Nanobody variants against a Clostridium PTS EIIB protein

The target is the PTS EIIB type-3 domain-containing protein from Clostridium.

Target sequence: MKKVLVMCKGTGQSIAFKKATLEFAEKNTLDIEWIFANENQYGEIVEKDNIDLVLISPEMLVVDAKVKKDLDLKGIKYYSAKGSDFGLRRIDTIVTAIKPLLG

Starting nanobody, numbered sequentially rather than by an antibody scheme: QLQLVESGGGLVQPGGSLRLSCEASGFIAVINKMGWYRQAPGKQRELVAYILYSGRATYADSVKGRFTISRDNAKNTVYLQMNSLRPEDTAIYYCAKASLRSTAPEDVYWGKGTPVTVSS

A model of the two together, with the target as the first chain:
Amino acid sequence: MKKVLVMCKGTGQSIAFKKATLEFAEKNTLDIEWIFANENQYGEIVEKDNIDLVLISPEMLVVDAKVKKDLDLKGIKYYSAKGSDFGLRRIDTIVTAIKPLLG
Amino acid sequence: QLQLVESGGGLVQPGGSLRLSCEASGFIAVINKMGWYRQAPGKQRELVAYILYSGRATYADSVKGRFTISRDNAKNTVYLQMNSLRPEDTAIYYCAKASLRSTAPEDVYWGKGTPVTVSS
Repeated sequence: MKKVLVMCKGTGQSIAFKKATLEFAEKNTLDIEWIFANENQYGEIVEKDNIDLVLISPEMLVVDAKVKKDLDLKGIKYYSAKGSDFGLRRIDTIVTAIKPLLG
Repeated sequence: QLQLVESGGGLVQPGGSLRLSCEASGFIAVINKMGWYRQAPGKQRELVAYILYSGRATYADSVKGRFTISRDNAKNTVYLQMNSLRPEDTAIYYCAKASLRSTAPEDVYWGKGTPVTVSS
């Protein structure tokens, strides 16, 4: 099972995205383990777990470059969700974009 | 690292009730499919019930109408309300994380188990 770490801040928008993502996974039998964490939490998770991809939400704008540099050094793949895809909960679009990165 | 911690097992008379709890900890992960399996002495582990993030539940035929699985997503906790217990329900009950595609025992991450004994 592939593991995707979603970086978000626990806002109302990211809570709605989380619900939509998990409901989409149920409906489509999408066998991905979803982990949700902020910029202070993700580092420990990627060190202690086998994360296949980091999905960077638009909420991470301020720390985006720092996070990408860190993930590059660790050899961890990532994808930055478009603001419109995240905000409008276009889960199908995001999943289509990340599937090739999961192998 | 993910930990599944079961509680609520014990000794109960036939016809009695128990409520099992399983708390998932270790990450800020949301586990989509969680459930309960059981293993009686000399038998293979078998599915009892599972529940999806949405609250959709599925039960083994042997427990339908007697057991109810529920979850509290805010607490990452799954519950099994066991009513009208019978001696054949005696087993070690394991909390489990399963994949959406499979409930096969080899595809499941297990807790430590909590023993349930139904006896006079």

All structures and binding effects described here are computed predictions, not laboratory measurements.

The first variant carries Tyr53→Val in CDR2. The tyrosine lies against target Leu22, and its backbone hydrogen-bonds to target Glu26. The predicted binding call is a loss, so the starting design remains the current lead. The variant has no reliable modelled pose, but valine may be too short to cover Leu22 as the ring does.

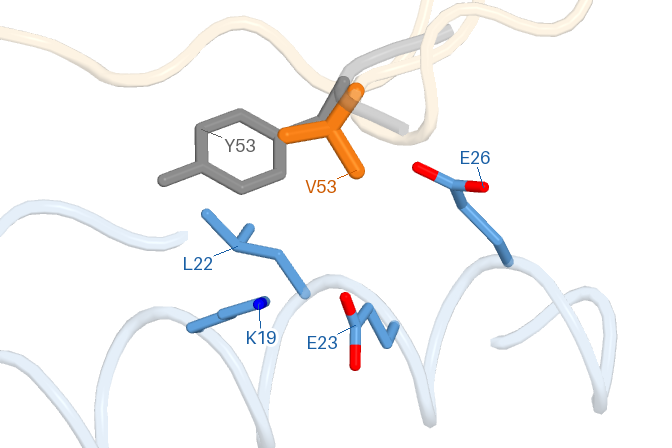
Tyr53→Val laid onto the earlier pose, with the old side chain gray, the new one orange and target Lys19, Leu22, Glu23 and Glu26 blue. Dashes in these pictures mark polar contacts in a single prediction; some don't hold up in repeat predictions, and the text doesn't count them.

Leu100→Tyr changes a CDR3 residue that touches target Ala25 and Thr29 and bonds through its backbone to target Asp31. As a result, predicted affinity decreases. The variant cannot be placed with confidence, so it is only a guess that the ring is too bulky.

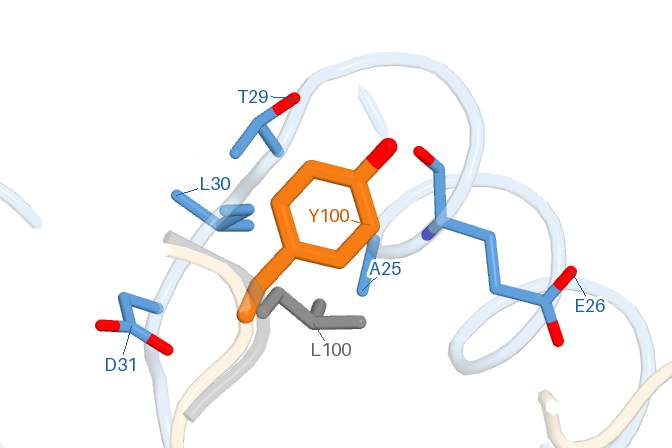
Leu100→Tyr laid onto the earlier pose, near target Ala25, Thr29 and Asp31.

Leu100→His puts a smaller, polar ring in place of the same leucine beside target Ala25 and Thr29. The predicted verdict is an impaired binder. Again the pose is uncertain, though the site may prefer an aliphatic side chain.

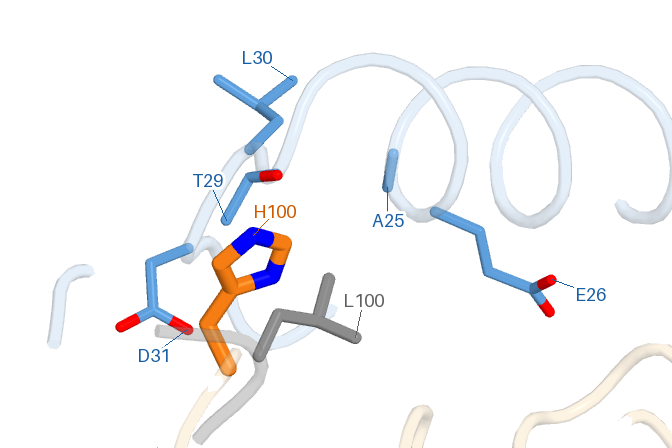
Leu100→His laid onto the earlier pose, near target Ala25, Thr29 and Asp31.

Asn32→Leu replaces a CDR1 residue that hydrogen-bonds to the backbone of target Leu22 and touches target Glu26. This variant is predicted to perform far better than the current lead and takes its place. Leu32 rests against Leu22, and this nonpolar pairing probably outweighs the lost hydrogen bond. Neighbouring contacts shift too: binder Phe27 moves from target Ile45 to Glu33, while binder Ile28 trades its backbone bond with target Phe36 and its contact with Gln41 for packing against target Ile35 and Ile45.

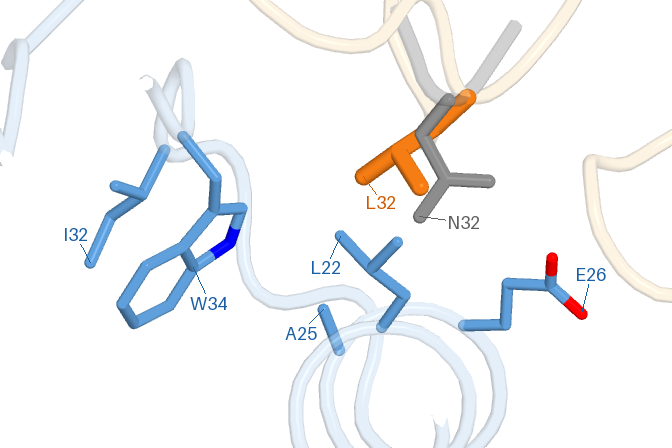
Asn32→Leu with target Leu22, Ala25, Glu26, Ile32 and Trp34.

Ile28→Thr alters the CDR1 residue now lying against target Ile35 and Ile45. The computed call is a gain, and the mutation is carried forward. Threonine keeps both contacts, binder Leu100 picks up target Ala25, and binder Phe27 leaves target Glu33. A smaller, partly polar side chain may suit a hydrophobic patch bordered by target Asp49.

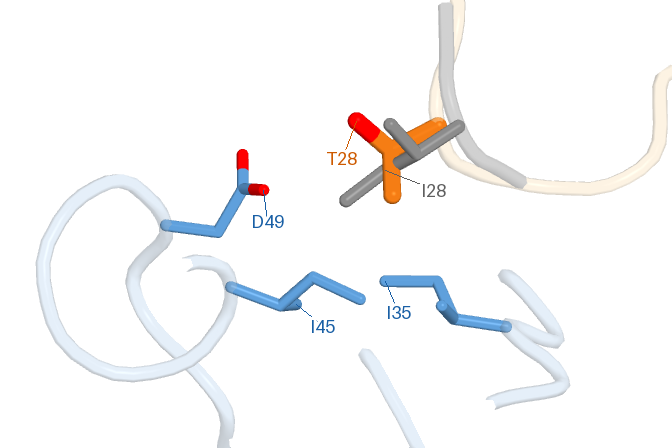
Ile28→Thr with target Ile35, Ile45 and Asp49.

Arg101→Ile removes a CDR3 arginine that touches and hydrogen-bonds to target Thr29 and Asp31, and forms a salt bridge with the latter. Modelled affinity decreases. Isoleucine retains only packing against Asp31, and binder Leu100 loses target Ala25 and Glu26 along with its backbone bond to Asp31. The arginine probably anchors this stretch of CDR3.

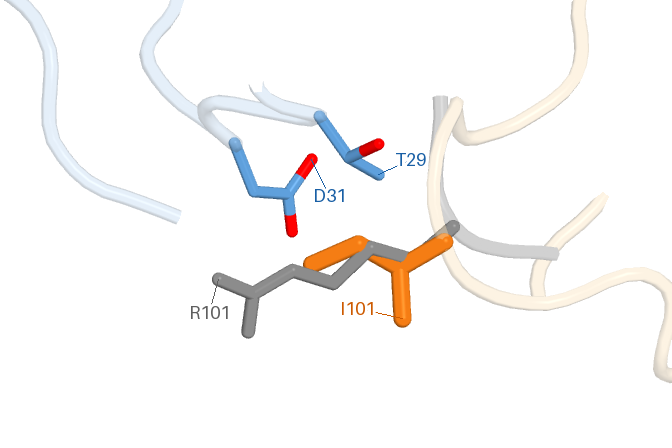
Arg101→Ile with target Thr29 and Asp31.

Thr28→Met lengthens the side chain facing target Ile35 and Ile45. The verdict is a binder predicted to be weaker. Methionine touches the same pair, while binder Phe27 regains target Glu33 and binder Leu100 loses target Ala25. This resembles the arrangement with isoleucine, suggesting that extra nonpolar bulk is unhelpful here.

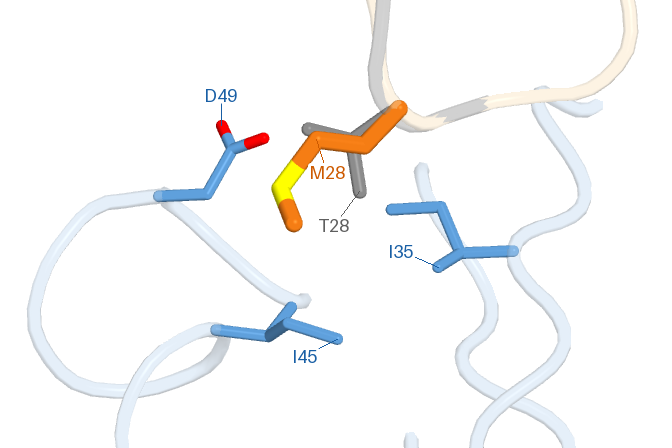
Thr28→Met with target Ile35, Ile45 and Asp49.

Leu52→Arg puts a positive charge on a CDR2 residue that leans on target Glu26. The variant is expected to perform far worse than the current lead. Arginine touches Glu26 without forming a salt bridge, and binder Arg101 loses its backbone bond to target Asp31. An unpaired charge at the interface may account for part of the cost.

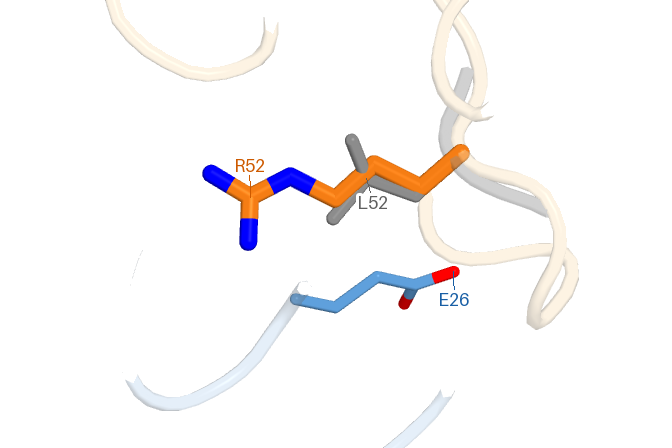
Leu52→Arg with target Glu26.

Thr103→Val changes a CDR3 residue with no lasting target contact. The predicted call is essentially no change, and the current lead keeps threonine. Valine also makes no steady contact, which probably explains why the swap matters little.

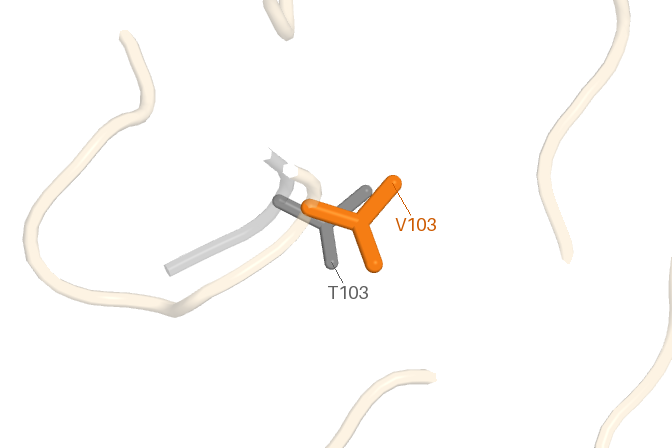
Thr103→Val, with no target residue close enough to draw.

Leu32→His replaces the leucine that rests against target Leu22. As a result, computed affinity falls. Histidine hydrogen-bonds to the backbone of target Ile32 instead, and binder Thr28 loses target Ile45. As with asparagine, a polar bond seems a poor substitute for nonpolar packing at this position.

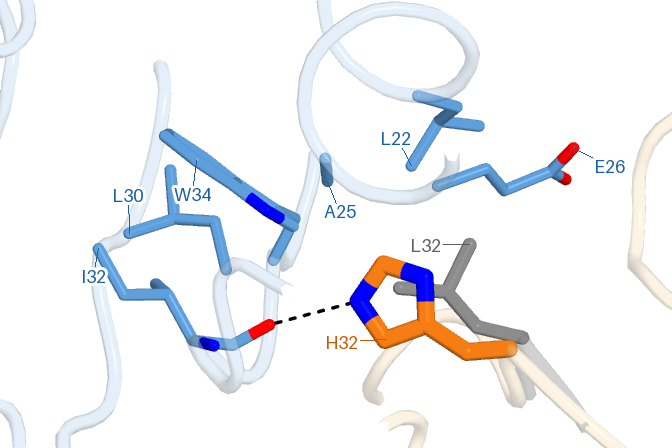
Leu32→His with target Leu22, Ile32, Trp34 and nearby residues.

Leu100→Ser shrinks a residue that now touches target Ala25, Glu26 and Thr29 and bonds through its backbone to target Asp31. The predicted verdict is a severely impaired binder. Serine keeps only Thr29 and adds a hydrogen bond to the backbone of target Leu30. Binder Arg101 loses its Thr29 contact and both its backbone bond and salt bridge to Asp31, so leucine probably helps seat its neighbour.

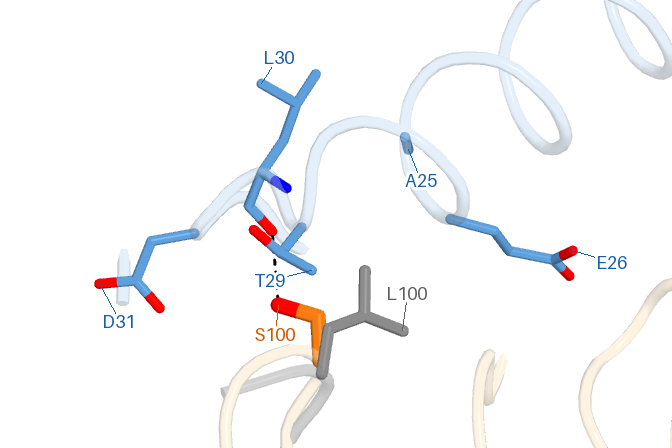
Leu100→Ser with target Ala25, Glu26, Thr29, Leu30 and Asp31.

Arg101→Phe puts an aromatic ring in place of the arginine bonded to target Thr29 and Asp31. The variant is modelled as performing far worse than the current lead. The ring lies against target Thr29, Leu30 and Asp31, but the polar bonds are gone, and binder Leu100 loses target Ala25 and its backbone bond to Asp31. Packing apparently cannot replace the charge pair.

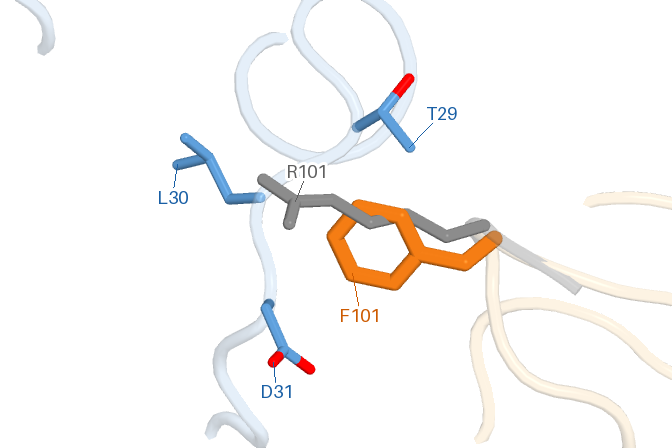
Arg101→Phe with target Thr29, Leu30 and Asp31.

Thr28→Asp introduces an acid where threonine touches target Ile35 and Ile45. The computed call is a large loss. Aspartate keeps only Ile35 and sits close to target Asp49, while binder Leu100 loses target Ala25. Repulsion between the two carboxylates is the likely cause.

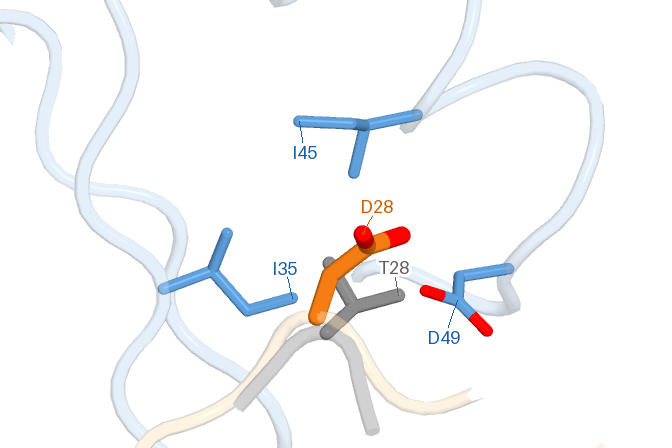
Thr28→Asp with target Ile35, Ile45 and Asp49.

Ser99→Thr adds a methyl group to a CDR3 residue that only grazes target Met1 and Asp31. Predicted affinity increases, and this variant becomes the current lead. Threonine packs against Met1, so the extra methyl probably turns a marginal contact into a useful one.

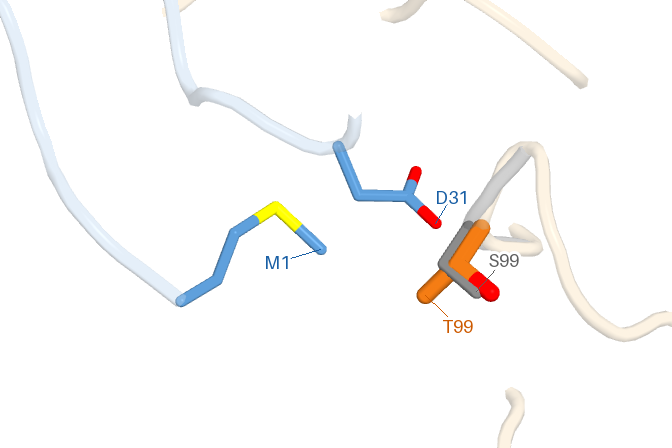
Ser99→Thr with target Met1 and Asp31.

Ala29→Leu enlarges a CDR1 residue that sits against target Glu33. The verdict is a binder expected to be much weaker. Leucine keeps Glu33 and reaches target Ile35, while binder Thr28 leaves Ile35 and Ile45 to bond with the backbone of target Phe36. Binder Phe27 gains target Ile45 and binder Lys97 forms a salt bridge with Glu33, but binder Leu100 loses target Ala25. The added bulk seems to displace CDR1 at a cost the new contacts do not repay.

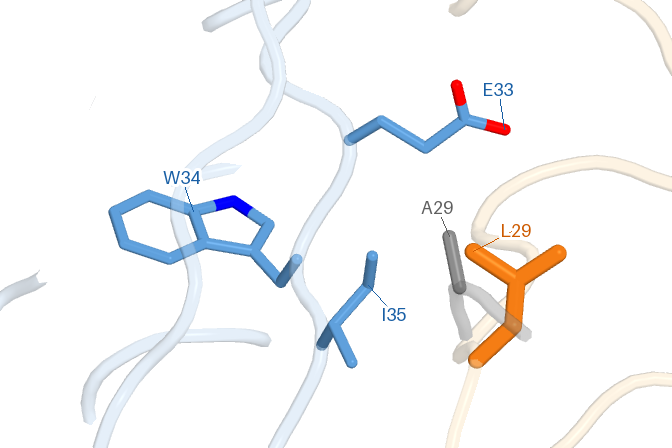
Ala29→Leu with target Glu33, Trp34 and Ile35.

Arg101→Ile, this time in the lead carrying Thr99, replaces the arginine that touches target Thr29 and pairs with target Asp31. The variant is predicted to perform far worse than the current lead. Isoleucine touches both residues but bonds to neither, and binder Leu100 loses Thr29 and its backbone bond to Asp31. Removing the salt bridge again appears to loosen the loop.

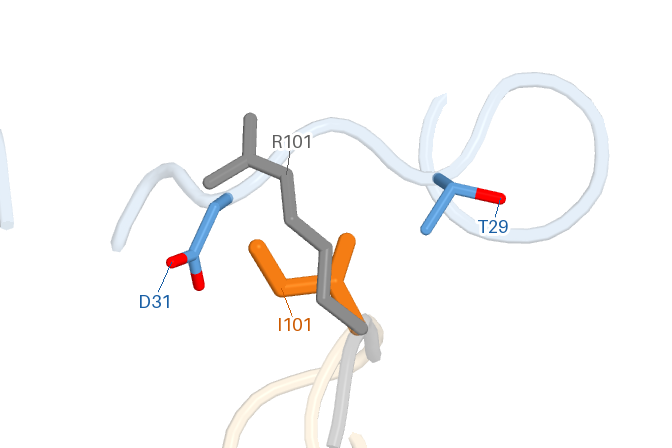
Arg101→Ile with target Thr29 and Asp31.

Ser54→Lys changes a CDR2 residue that hydrogen-bonds to target Glu26 through both backbone and side chain. The modelled call is a loss. Lysine keeps the backbone bond, touches target Glu23 and Glu26, and forms a salt bridge with Glu23. The short hydroxyl bond it gives up may be worth more than a charge pair on a flexible side chain.

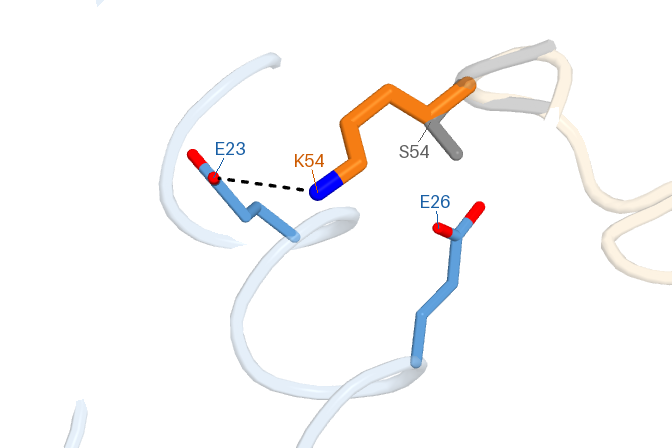
Ser54→Lys with target Glu23 and Glu26.

Arg101→Leu substitutes leucine for the arginine lying against target Thr29 and bonded to target Asp31. As a result, predicted affinity drops sharply. Leucine touches target Glu26 and Thr29 but not Asp31, and binder Leu100 loses its packing against target Ala25, Glu26 and Thr29. This too suggests that the arginine holds CDR3 in position.

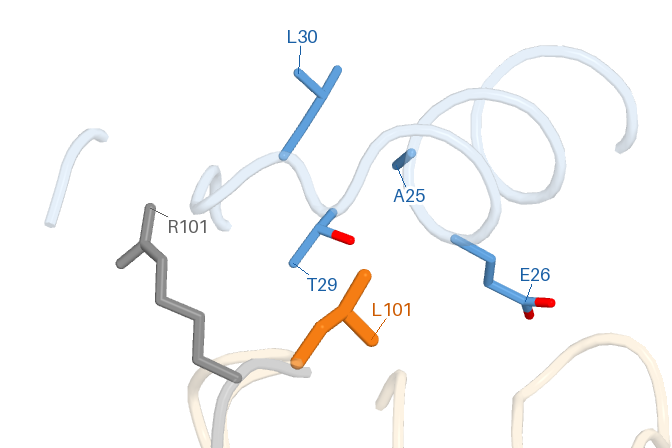
Arg101→Leu, with the earlier binder laid onto the new pose, near target Ala25, Glu26, Thr29 and Leu30.

The best design of the series combines Ile28→Thr, Asn32→Leu and Ser99→Thr. It is predicted to bind far better than the starting nanobody, and its interface is modelled with confidence.

Final sequence: QLQLVESGGGLVQPGGSLRLSCEASGFTAVILKMGWYRQAPGKQRELVAYILYSGRATYADSVKGRFTISRDNAKNTVYLQMNSLRPEDTAIYYCAKATLRSTAPEDVYWGKGTPVTVSS

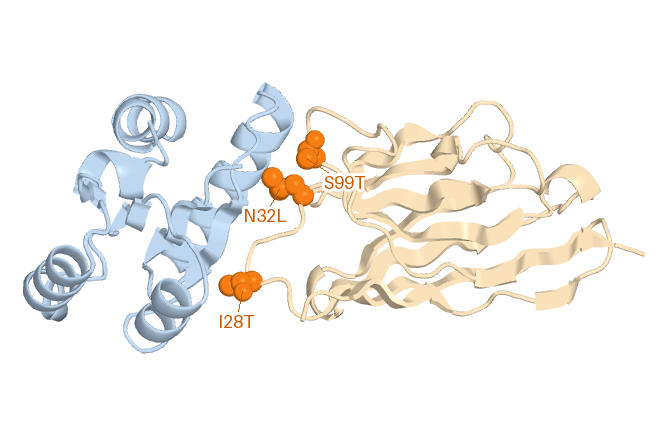
The whole final complex, with the target pale blue, the binder pale orange and the side chains that differ from the start as orange spheres.

In CDR1, the predictions favor compact, largely nonpolar packing. Binder Leu32, which brings the largest predicted gain, covers target Leu22 and outranks both asparagine and histidine. Binder Val30, which is never varied, touches target Leu22 and Phe36 and pairs backbones with target Trp34. Binder position 28 does best with threonine, which in the final model lies against target Ile35 and Ile45 and hydrogen-bonds to target Asp49. An acid or a larger nonpolar residue there is disfavored, as is leucine in place of binder Ala29.

In CDR2, the predictions favor keeping binder Leu52, Tyr53 and Ser54 around Glu26 on the target helix, with the tyrosine against target Leu22 and the serine supplying a short hydrogen bond. In CDR3, they favor Thr99 against target Met1, Leu100 against target Ala25, Glu26 and Thr29, and Arg101 paired with Asp31 in the target loop. The changes to avoid are a ring or serine at binder position 100 and a nonpolar residue at 101. Although this face of the target carries several acids, positive charge is predicted to help only in the right place: it is favored at binder position 101 and disfavored at 52 and 54.